Mutating a minibinder against a Nocardioides DUF4288 protein

The target is a DUF4288 domain-containing protein from Nocardioides.

Target sequence: MIRWVYLIKYPEGVSIEDGERWYLGTHTQEAKQMAEHGLVSYKTWRALTAPVGTKSRSAEFLNQWVRVTELVFRDWDAYRASVIDAPIEYSGAPYGEKGFEYTTVFLGDEAPEYDLLREVPELP

Starting binder sequence: SKSLDVEMSFKNGKLIMSESAEEILEKIKEYLEENGLPVKPKTVRKALKKLQSKAFKLAKTDEEKMSSAYQFQEFMNDLNREYSVQ

Backbone model:
């Protein structure tokens, strides 16, 4: 399984409400077509923000990110078919040329998954 | 040439491209203009997906595919930042 996790934020000057309305109402609904090409799971969460006035570098970094999205593909061939080669037409955001910014991590066959409630990890 | 050609190879599992991100963007703009297409985020993203497809076809191992996915997702995100301030 290839797991693609990304944090998103909306462009400067775009309210969270406007970004969420587009992302959840349009972008993700169009992106669901990847299920025809090998997307296995597609989940998203609203990020919990630190209270105003919290003094933490982690809070400053994390509060800029609004949402976490997870896509799971069977393998890299499914990723290619869904993400690269699929003829999906995206409408774009109503508030500008770009709908969101993101930062990405891939998890999968190169990094073994542990279910720590059921197994003891191998140590380096 | 009017084709979108970027020299690509893998070294120690890492995708190596002969050109910088800025040079690739310039090649994409020239490619689009030569083919009578507008230079816009949507068309630039489609051209990047053509390059990404080439990289994935060249990749032989899962490590090489992962390297390609990371580099091209960073490219997509850099374009998103550029246009998000406009």
């Amino acid at each position: 399984m290839i797991r693609w996790v990304y944090l998103i934020k909306y462009p400067e000057g775009v309210s969270i409400e406007d970004g969420e309305r587009w992302y959840l109402g349009t972008h993700t609904q169009e992106a669901k077509q990847m299920a025809e090409h090998g997307l296995v799971s597609y989940k998203t969460w609203r990020a919990l923000t630190a209270p105003v006035g919290t003094k933490s570098r982690s809070a400053e970094f994390l509060n800029q990110w609004v949402r976490v999205t997870e896509l799971v593909f069977r393998d890299w061939d499914a990723y290619r078919a869904s993400v690269i080669d699929a003829p999906i037409e995206y409408s774009g955001a109503p508030y500008g040329e770009k709908g969101f910014e993101y930062t990405t991590v891939f998890l999968g066959d190169e990094a073994p998954e542990y279910d720590l409630l059921r197994e003891v990890p191998e140590l380096p | 040439s009017k084709s979108l050609d970027v020299e690509m190879s893998f070294k120690n599992g890492k995708l190596i491209m002969s050109e910088s991100a800025e040079e690739i963007l310039e090649k994409i703009k020239e490619y689009l203009e030569e083919n009578g297409l507008p230079v816009k985020p949507k068309t630039v993203r489609k051209a990047l997906k053509k390059l990404q497809s080439k990289a994935f076809k060249l990749a032989k191992t899962d490590e090489e595919k992962m390297s390609s996915a990371y580099q091209f997702q960073e490219f997509m995100n850099d374009l998103n930042r550029e246009y998000s301030v406009q």

All structures and binding effects described here are computed predictions, not measurements.

Annotation for the binder: tyrosine in place of Lys65, in helix 3, makes its predicted binding far worse. The lysine lies against target Trp76 and forms a salt bridge with target Asp77. The variant has no reliable modelled pose, so it is only an inference that a rigid ring fits poorly where a flexible, charged chain sat.

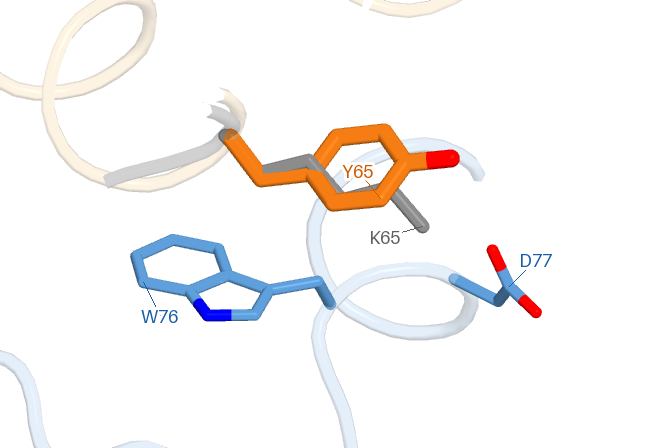
Tyrosine in place of Lys65, overlaid on the earlier pose near target Trp76 and Asp77, with the old side chain gray, the new one orange and target residues blue. Dashes in these pictures mark polar contacts in a single prediction; the description keeps to bonds found in a majority of the models.

The thing to know about proline in place of binder Ser84 is that it weakens the predicted interaction. This loop serine touches target Pro11 and Lys98. Proline restricts the backbone and cannot donate a hydrogen bond, which may matter, though this variant also cannot be placed with confidence.

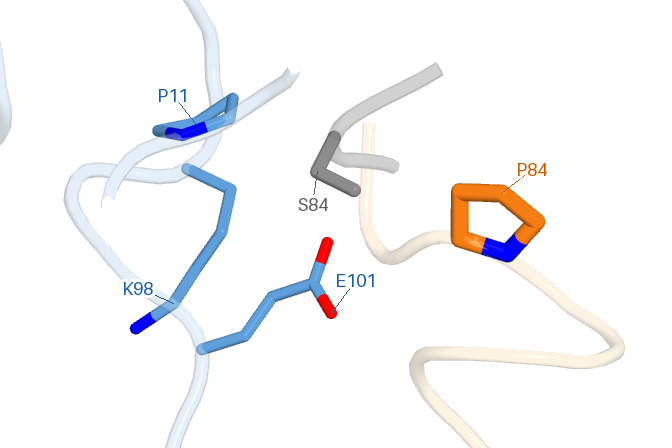
Proline in place of Ser84, overlaid on the earlier pose near target Pro11, Lys98 and Glu101.

If you put aspartate in place of Lys57, in the binder's helix 2, predicted binding goes up sharply. The lysine holds a positive charge beside target Arg80, whereas aspartate forms a salt bridge with it, and binder Ser53 gains a hydrogen bond to the same arginine. Turning repulsion into attraction is the likely reason. This becomes the running best.

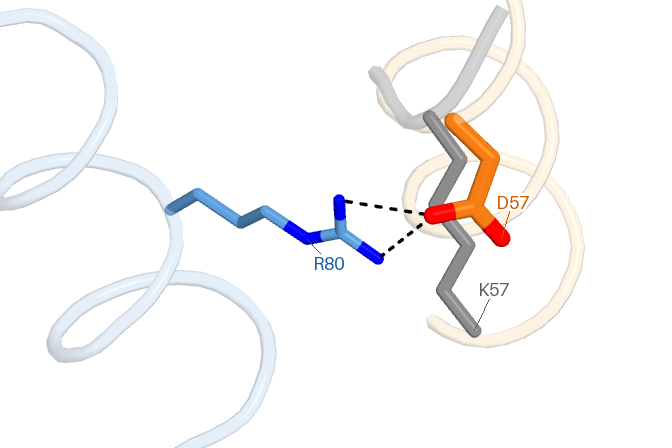
Aspartate in place of Lys57, with target Arg80.

Put simply, glutamate in place of Lys27 and glutamine in place of Asn77 make the modelled binder stick less tightly. Position 27, in helix 1, has no lasting target contact either way. The longer glutamine in helix 3 reaches target Thr103 and Thr104 but gives up asparagine's hydrogen bond to the backbone of target Tyr102. That bond may be worth more than the new contacts, and the pair is dropped.

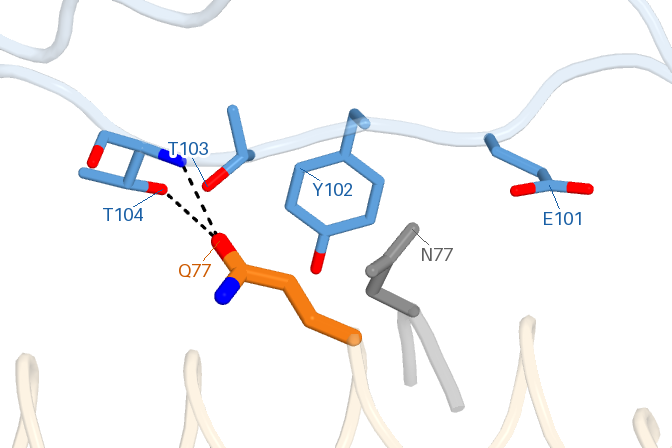
Glutamine in place of Asn77, with target Glu101 through Thr104.

In silico, asparagine in place of Gln73 with serine in place of Asn77 should raise affinity. Binder position 73 keeps its hydrogen bonds to target Tyr79 and Tyr102 and its contact with Trp4, while its packing moves from Phe106 to Tyr102. Serine keeps the bond to the Tyr102 backbone. Shorter side chains may let helix 3 settle better against this strand. Both mutations join the running best.

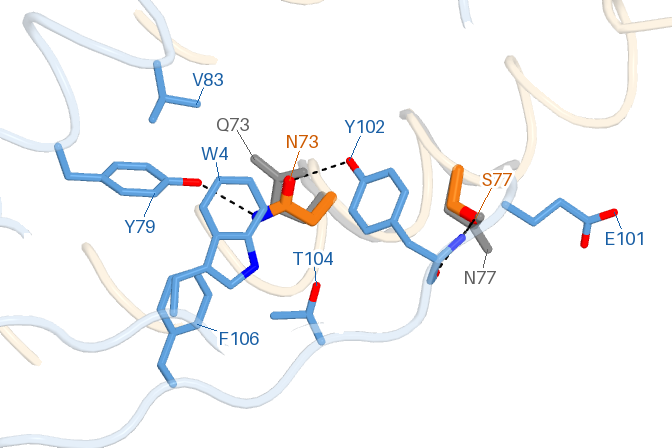
Asparagine in place of Gln73 and serine in place of Asn77, with target Trp4, Tyr79, Tyr102 and Phe106.

Asparagine in place of binder Ser77 is expected to lower affinity. Both residues contact target Tyr102 alike, but with asparagine the binder's Asn73 and Asn80 lose hydrogen bonds to target Tyr102 and Phe100, respectively. This reversal isolates serine's benefit, which seems to lie in letting its neighbours fit. Serine stays.

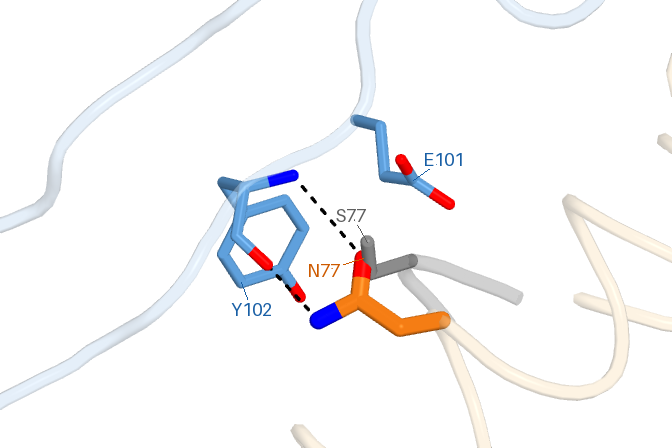
Asparagine in place of Ser77, with target Glu101 and Tyr102.

Annotation for the binder: glutamate in place of Gln52 with arginine in place of Lys65 leaves predicted binding about the same. Position 52 still rests on target Ile84. Arginine keeps the contact with target Trp76 but not the salt bridge to Asp77, suggesting that the bridge is dispensable. The running best is unchanged.

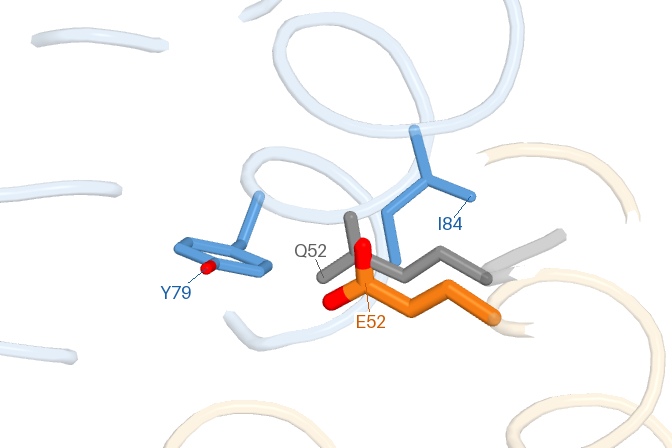
Glutamate in place of Gln52, with target Tyr79 and Ile84.

The thing to know about threonine in place of binder Met76 is that it greatly weakens the predicted interaction. Both only graze target Tyr102, so direct contacts do not explain the result. Threonine branches near the backbone and suits helices less well, so it may unsettle helix 3. Farther away, binder Ser53 loses its hydrogen bond to target Asp85. Methionine stays.

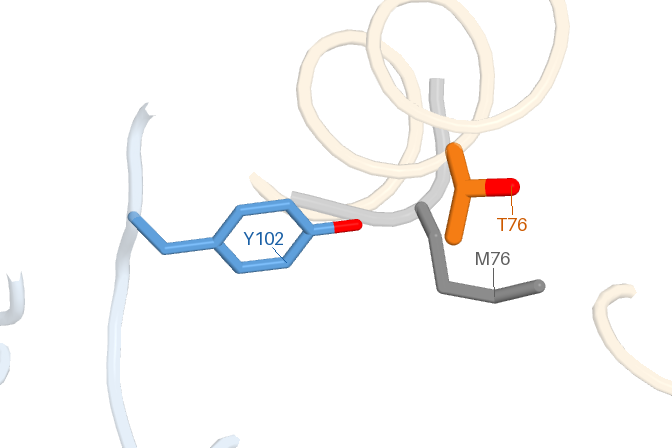
Threonine in place of Met76, with target Tyr102.

If you put phenylalanine in place of Arg45, asparagine in place of Ala69 and glutamate in place of Asn80 in the binder, predicted binding falls steeply. Alanine nestles among target Trp76, Tyr79 and Phe106, while asparagine contacts only Tyr79, perhaps being too large and polar for this aromatic patch. Position 45 also loses target Lys98, and position 80 its bond to the target's Phe100 backbone. The blame cannot be divided, and none is kept.

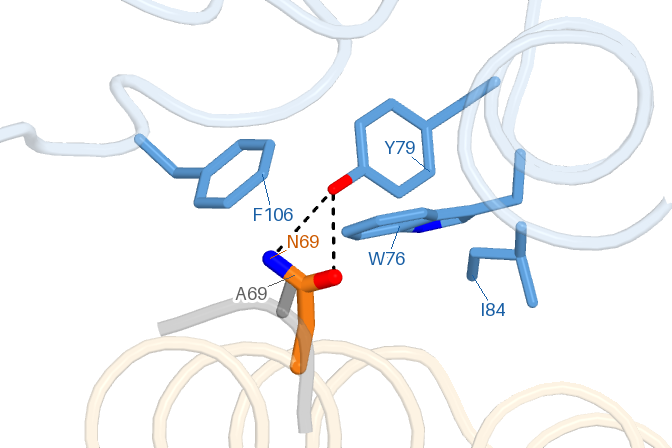
Asparagine in place of Ala69, with target Trp76, Tyr79, Ile84 and Phe106.

Put simply, glutamate in place of Asp62, leucine in place of Asn73 and proline in place of Arg81 make the modelled binder stick far less tightly. Glutamate gains a hydrogen bond to target Trp76, but leucine cannot reproduce asparagine's bonds to target Tyr79 and Tyr102. Proline gives up the salt bridge to target Glu101 and may distort helix 3. Either loss could matter, and the set is dropped.

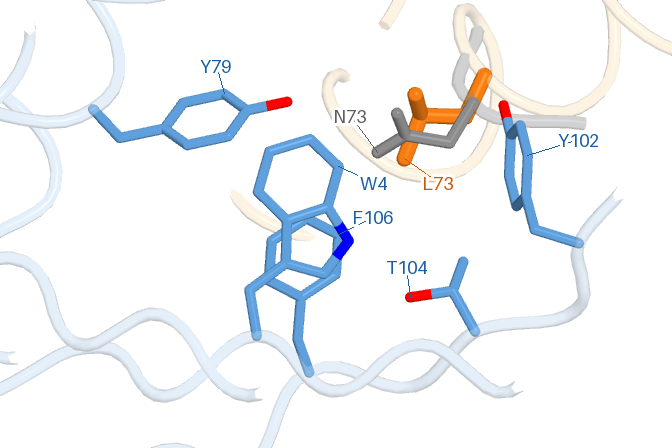
Leucine in place of Asn73, with target Trp4, Tyr79, Tyr102 and Phe106.

In silico, threonine in place of Met76 with lysine in place of Arg81 should lower the binder's affinity greatly. Lysine only brushes target Lys98 and Glu101, losing arginine's salt bridge despite having the same charge. Threonine alone already gives a large predicted drop, so lysine's share is unknown. Neither is kept.

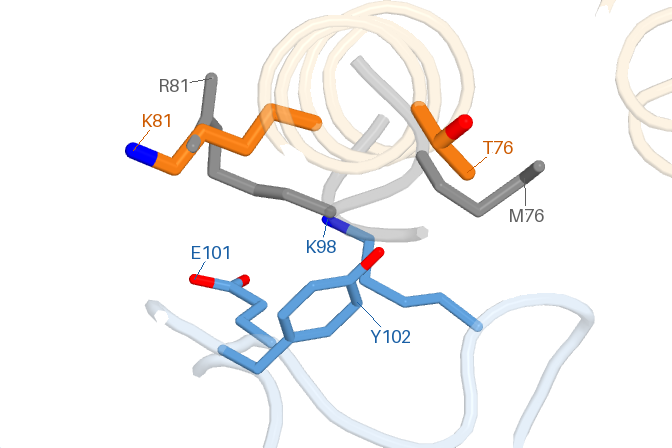
Threonine in place of Met76 and lysine in place of Arg81, with target Lys98, Glu101 and Tyr102.

Glycine in place of Ser53, with arginine in place of both Asp62 and Met66 in the binder, is expected to lower affinity sharply. Both arginines touch target Trp76, and Arg62 reaches target Asp109 and Glu110 without forming a salt bridge. Glycine loses serine's hydrogen bonds to target Arg80 and Asp85 and may loosen helix 2, a plausible but unisolated cause. The running best stands.

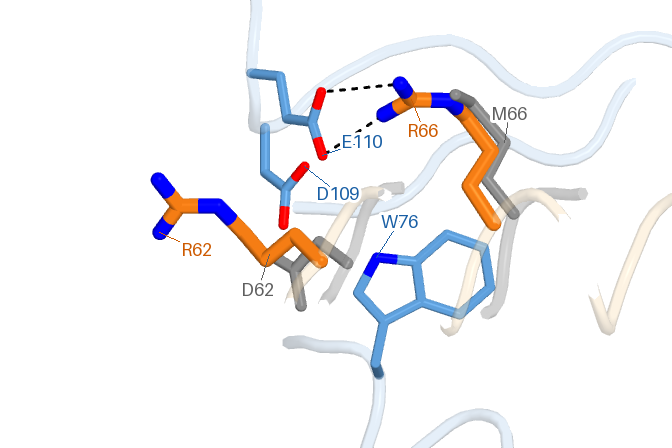
Arginine in place of Asp62 and Met66, with target Trp76, Asp109 and Glu110.

Annotation for the binder: aspartate in place of Arg45, tyrosine in place of Met66 and phenylalanine in place of Tyr70 make predicted binding far worse. Tyr70 lies along target Thr104, Val105 and Phe106 and hydrogen bonds to the Phe106 backbone. Phenylalanine, lacking the hydroxyl, holds none of these contacts. Position 66 stays on target Trp76, but position 45 loses target Lys98 and the whole binder sits differently, so the hydroxyl is only a suspect. All are dropped.

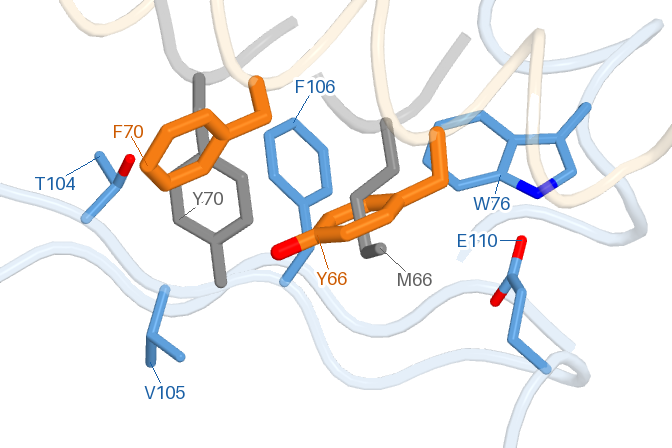
Tyrosine in place of Met66 and phenylalanine in place of Tyr70, with target Trp76, Thr104, Val105 and Phe106.

The thing to know about glutamate in place of Ser53, aspartate in place of Ser77 and phenylalanine in place of Asn80 is that together they greatly weaken the binder's predicted interaction. Aspartate gains a salt bridge to target Lys98. However, glutamate trades serine's hydrogen bonds for a like charge near target Asp85, and phenylalanine loses the bond to the target's Phe100 backbone. These costs seem to outweigh the gain, and none is kept.

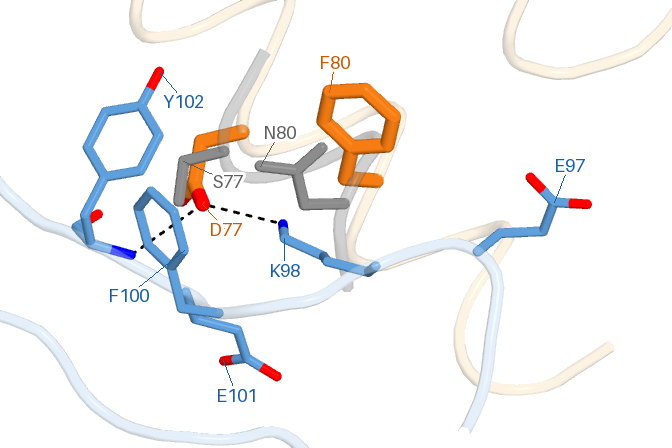
Aspartate in place of Ser77 and phenylalanine in place of Asn80, with target Lys98, Phe100 and Tyr102.

If you put arginine in place of Lys65, leucine in place of Met66 and leucine in place of Gln86 in the binder, predicted binding goes up. Arginine again keeps target Trp76 without the salt bridge, and Leu66 touches target Phe106 as well as Trp76. At the binder's tail, where glutamine has no stable contact, Leu86 lies against target Tyr90 and Phe100. Covering more aromatic surface probably helps, although no single mutation can be credited. All three join the running best.

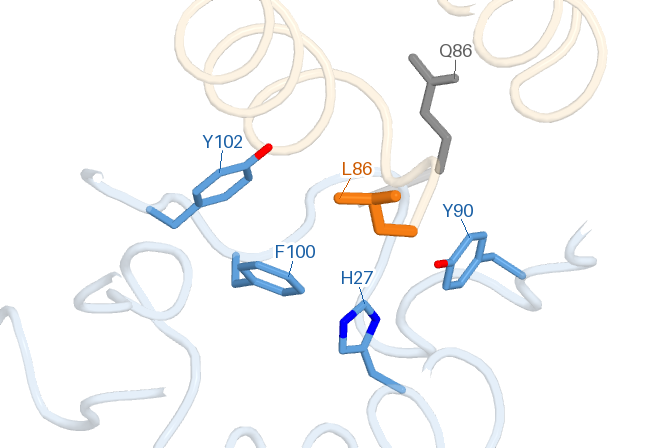
Leucine in place of Gln86, with the old binder overlaid on the new pose near target His27, Tyr90, Phe100 and Tyr102.

Put simply, aspartate in place of Glu82 makes the modelled binder stick about as before. Either acid only skims target Glu97 and Lys98, so this helix 3 position probably contributes little. Glutamate stays.

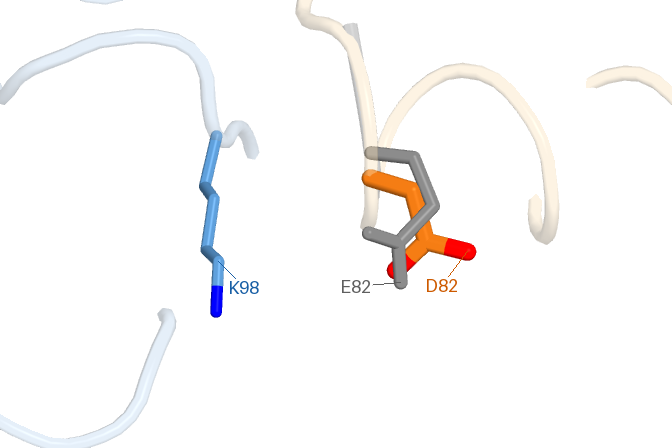
Aspartate in place of Glu82, with target Lys98.

In silico, serine in place of Asp62 with valine in place of Met76 should lower the binder's affinity greatly. Serine gains hydrogen bonds to target Trp76, Asp109 and Glu110, but valine only grazes target Tyr102, on which methionine now rests. Valine is branched like threonine, making it the likelier cause, though it is not tested alone. Neither is kept.

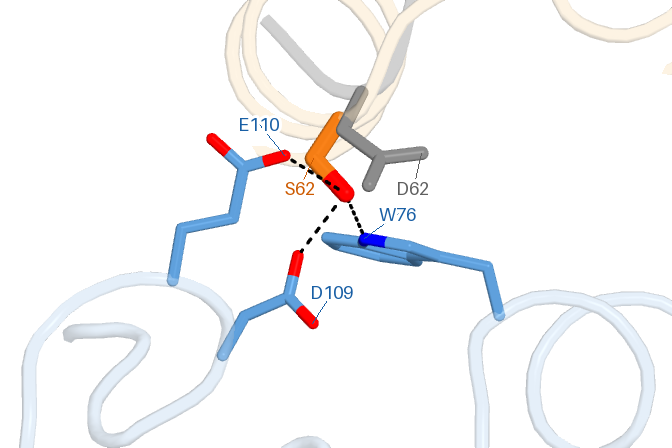
Serine in place of Asp62, with target Trp76, Asp109 and Glu110.

The best design overall carries Asp57, Arg65, Leu66, Asn73, Ser77 and Leu86. It has a confidently modelled interface and is predicted to bind far better than the starting binder.

Final binder sequence: SKSLDVEMSFKNGKLIMSESAEEILEKIKEYLEENGLPVKPKTVRKALKKLQSKAFDLAKTDEERLSSAYQFNEFMSDLNREYSVL

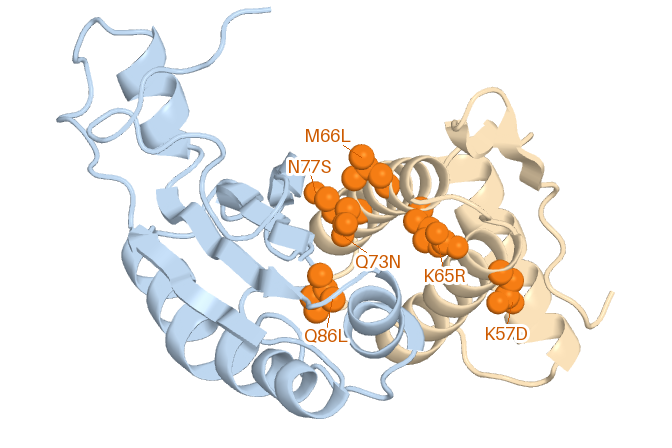
The final complex, with the target pale blue, the binder pale orange and side chains that differ from the start shown as orange spheres.

Against this target, the predictions favor an acidic residue at binder position 57, facing target Arg80, and a small polar Ser53 bonding to target Arg80 and Asp85. The target's aromatic patch of Trp76, Tyr79 and Phe106 is covered by the binder's aromatic Phe56 (never varied), small Ala69 and hydrophobic Leu66, with a flexible lysine or arginine at 65. Along the target stretch from Phe100 to Phe106, the favored binder residues are the hydrogen-bonding Tyr70, Asn73, Ser77 and Asn80, with Arg81 pairing with target Glu101. A hydrophobic residue at binder position 86 appears to suit target Tyr90 and Phe100.

Single mutations argue most clearly against lysine at 57, tyrosine at 65, threonine for the unbranched Met76, asparagine at 77 and proline at 84, though the modelled poses behind the tyrosine and proline warnings are uncertain. Combined steps suggest avoiding an acid beside target Asp85, a larger polar residue at 69, and the loss of hydrogen-bonding groups at 53, 70, 73 or 80.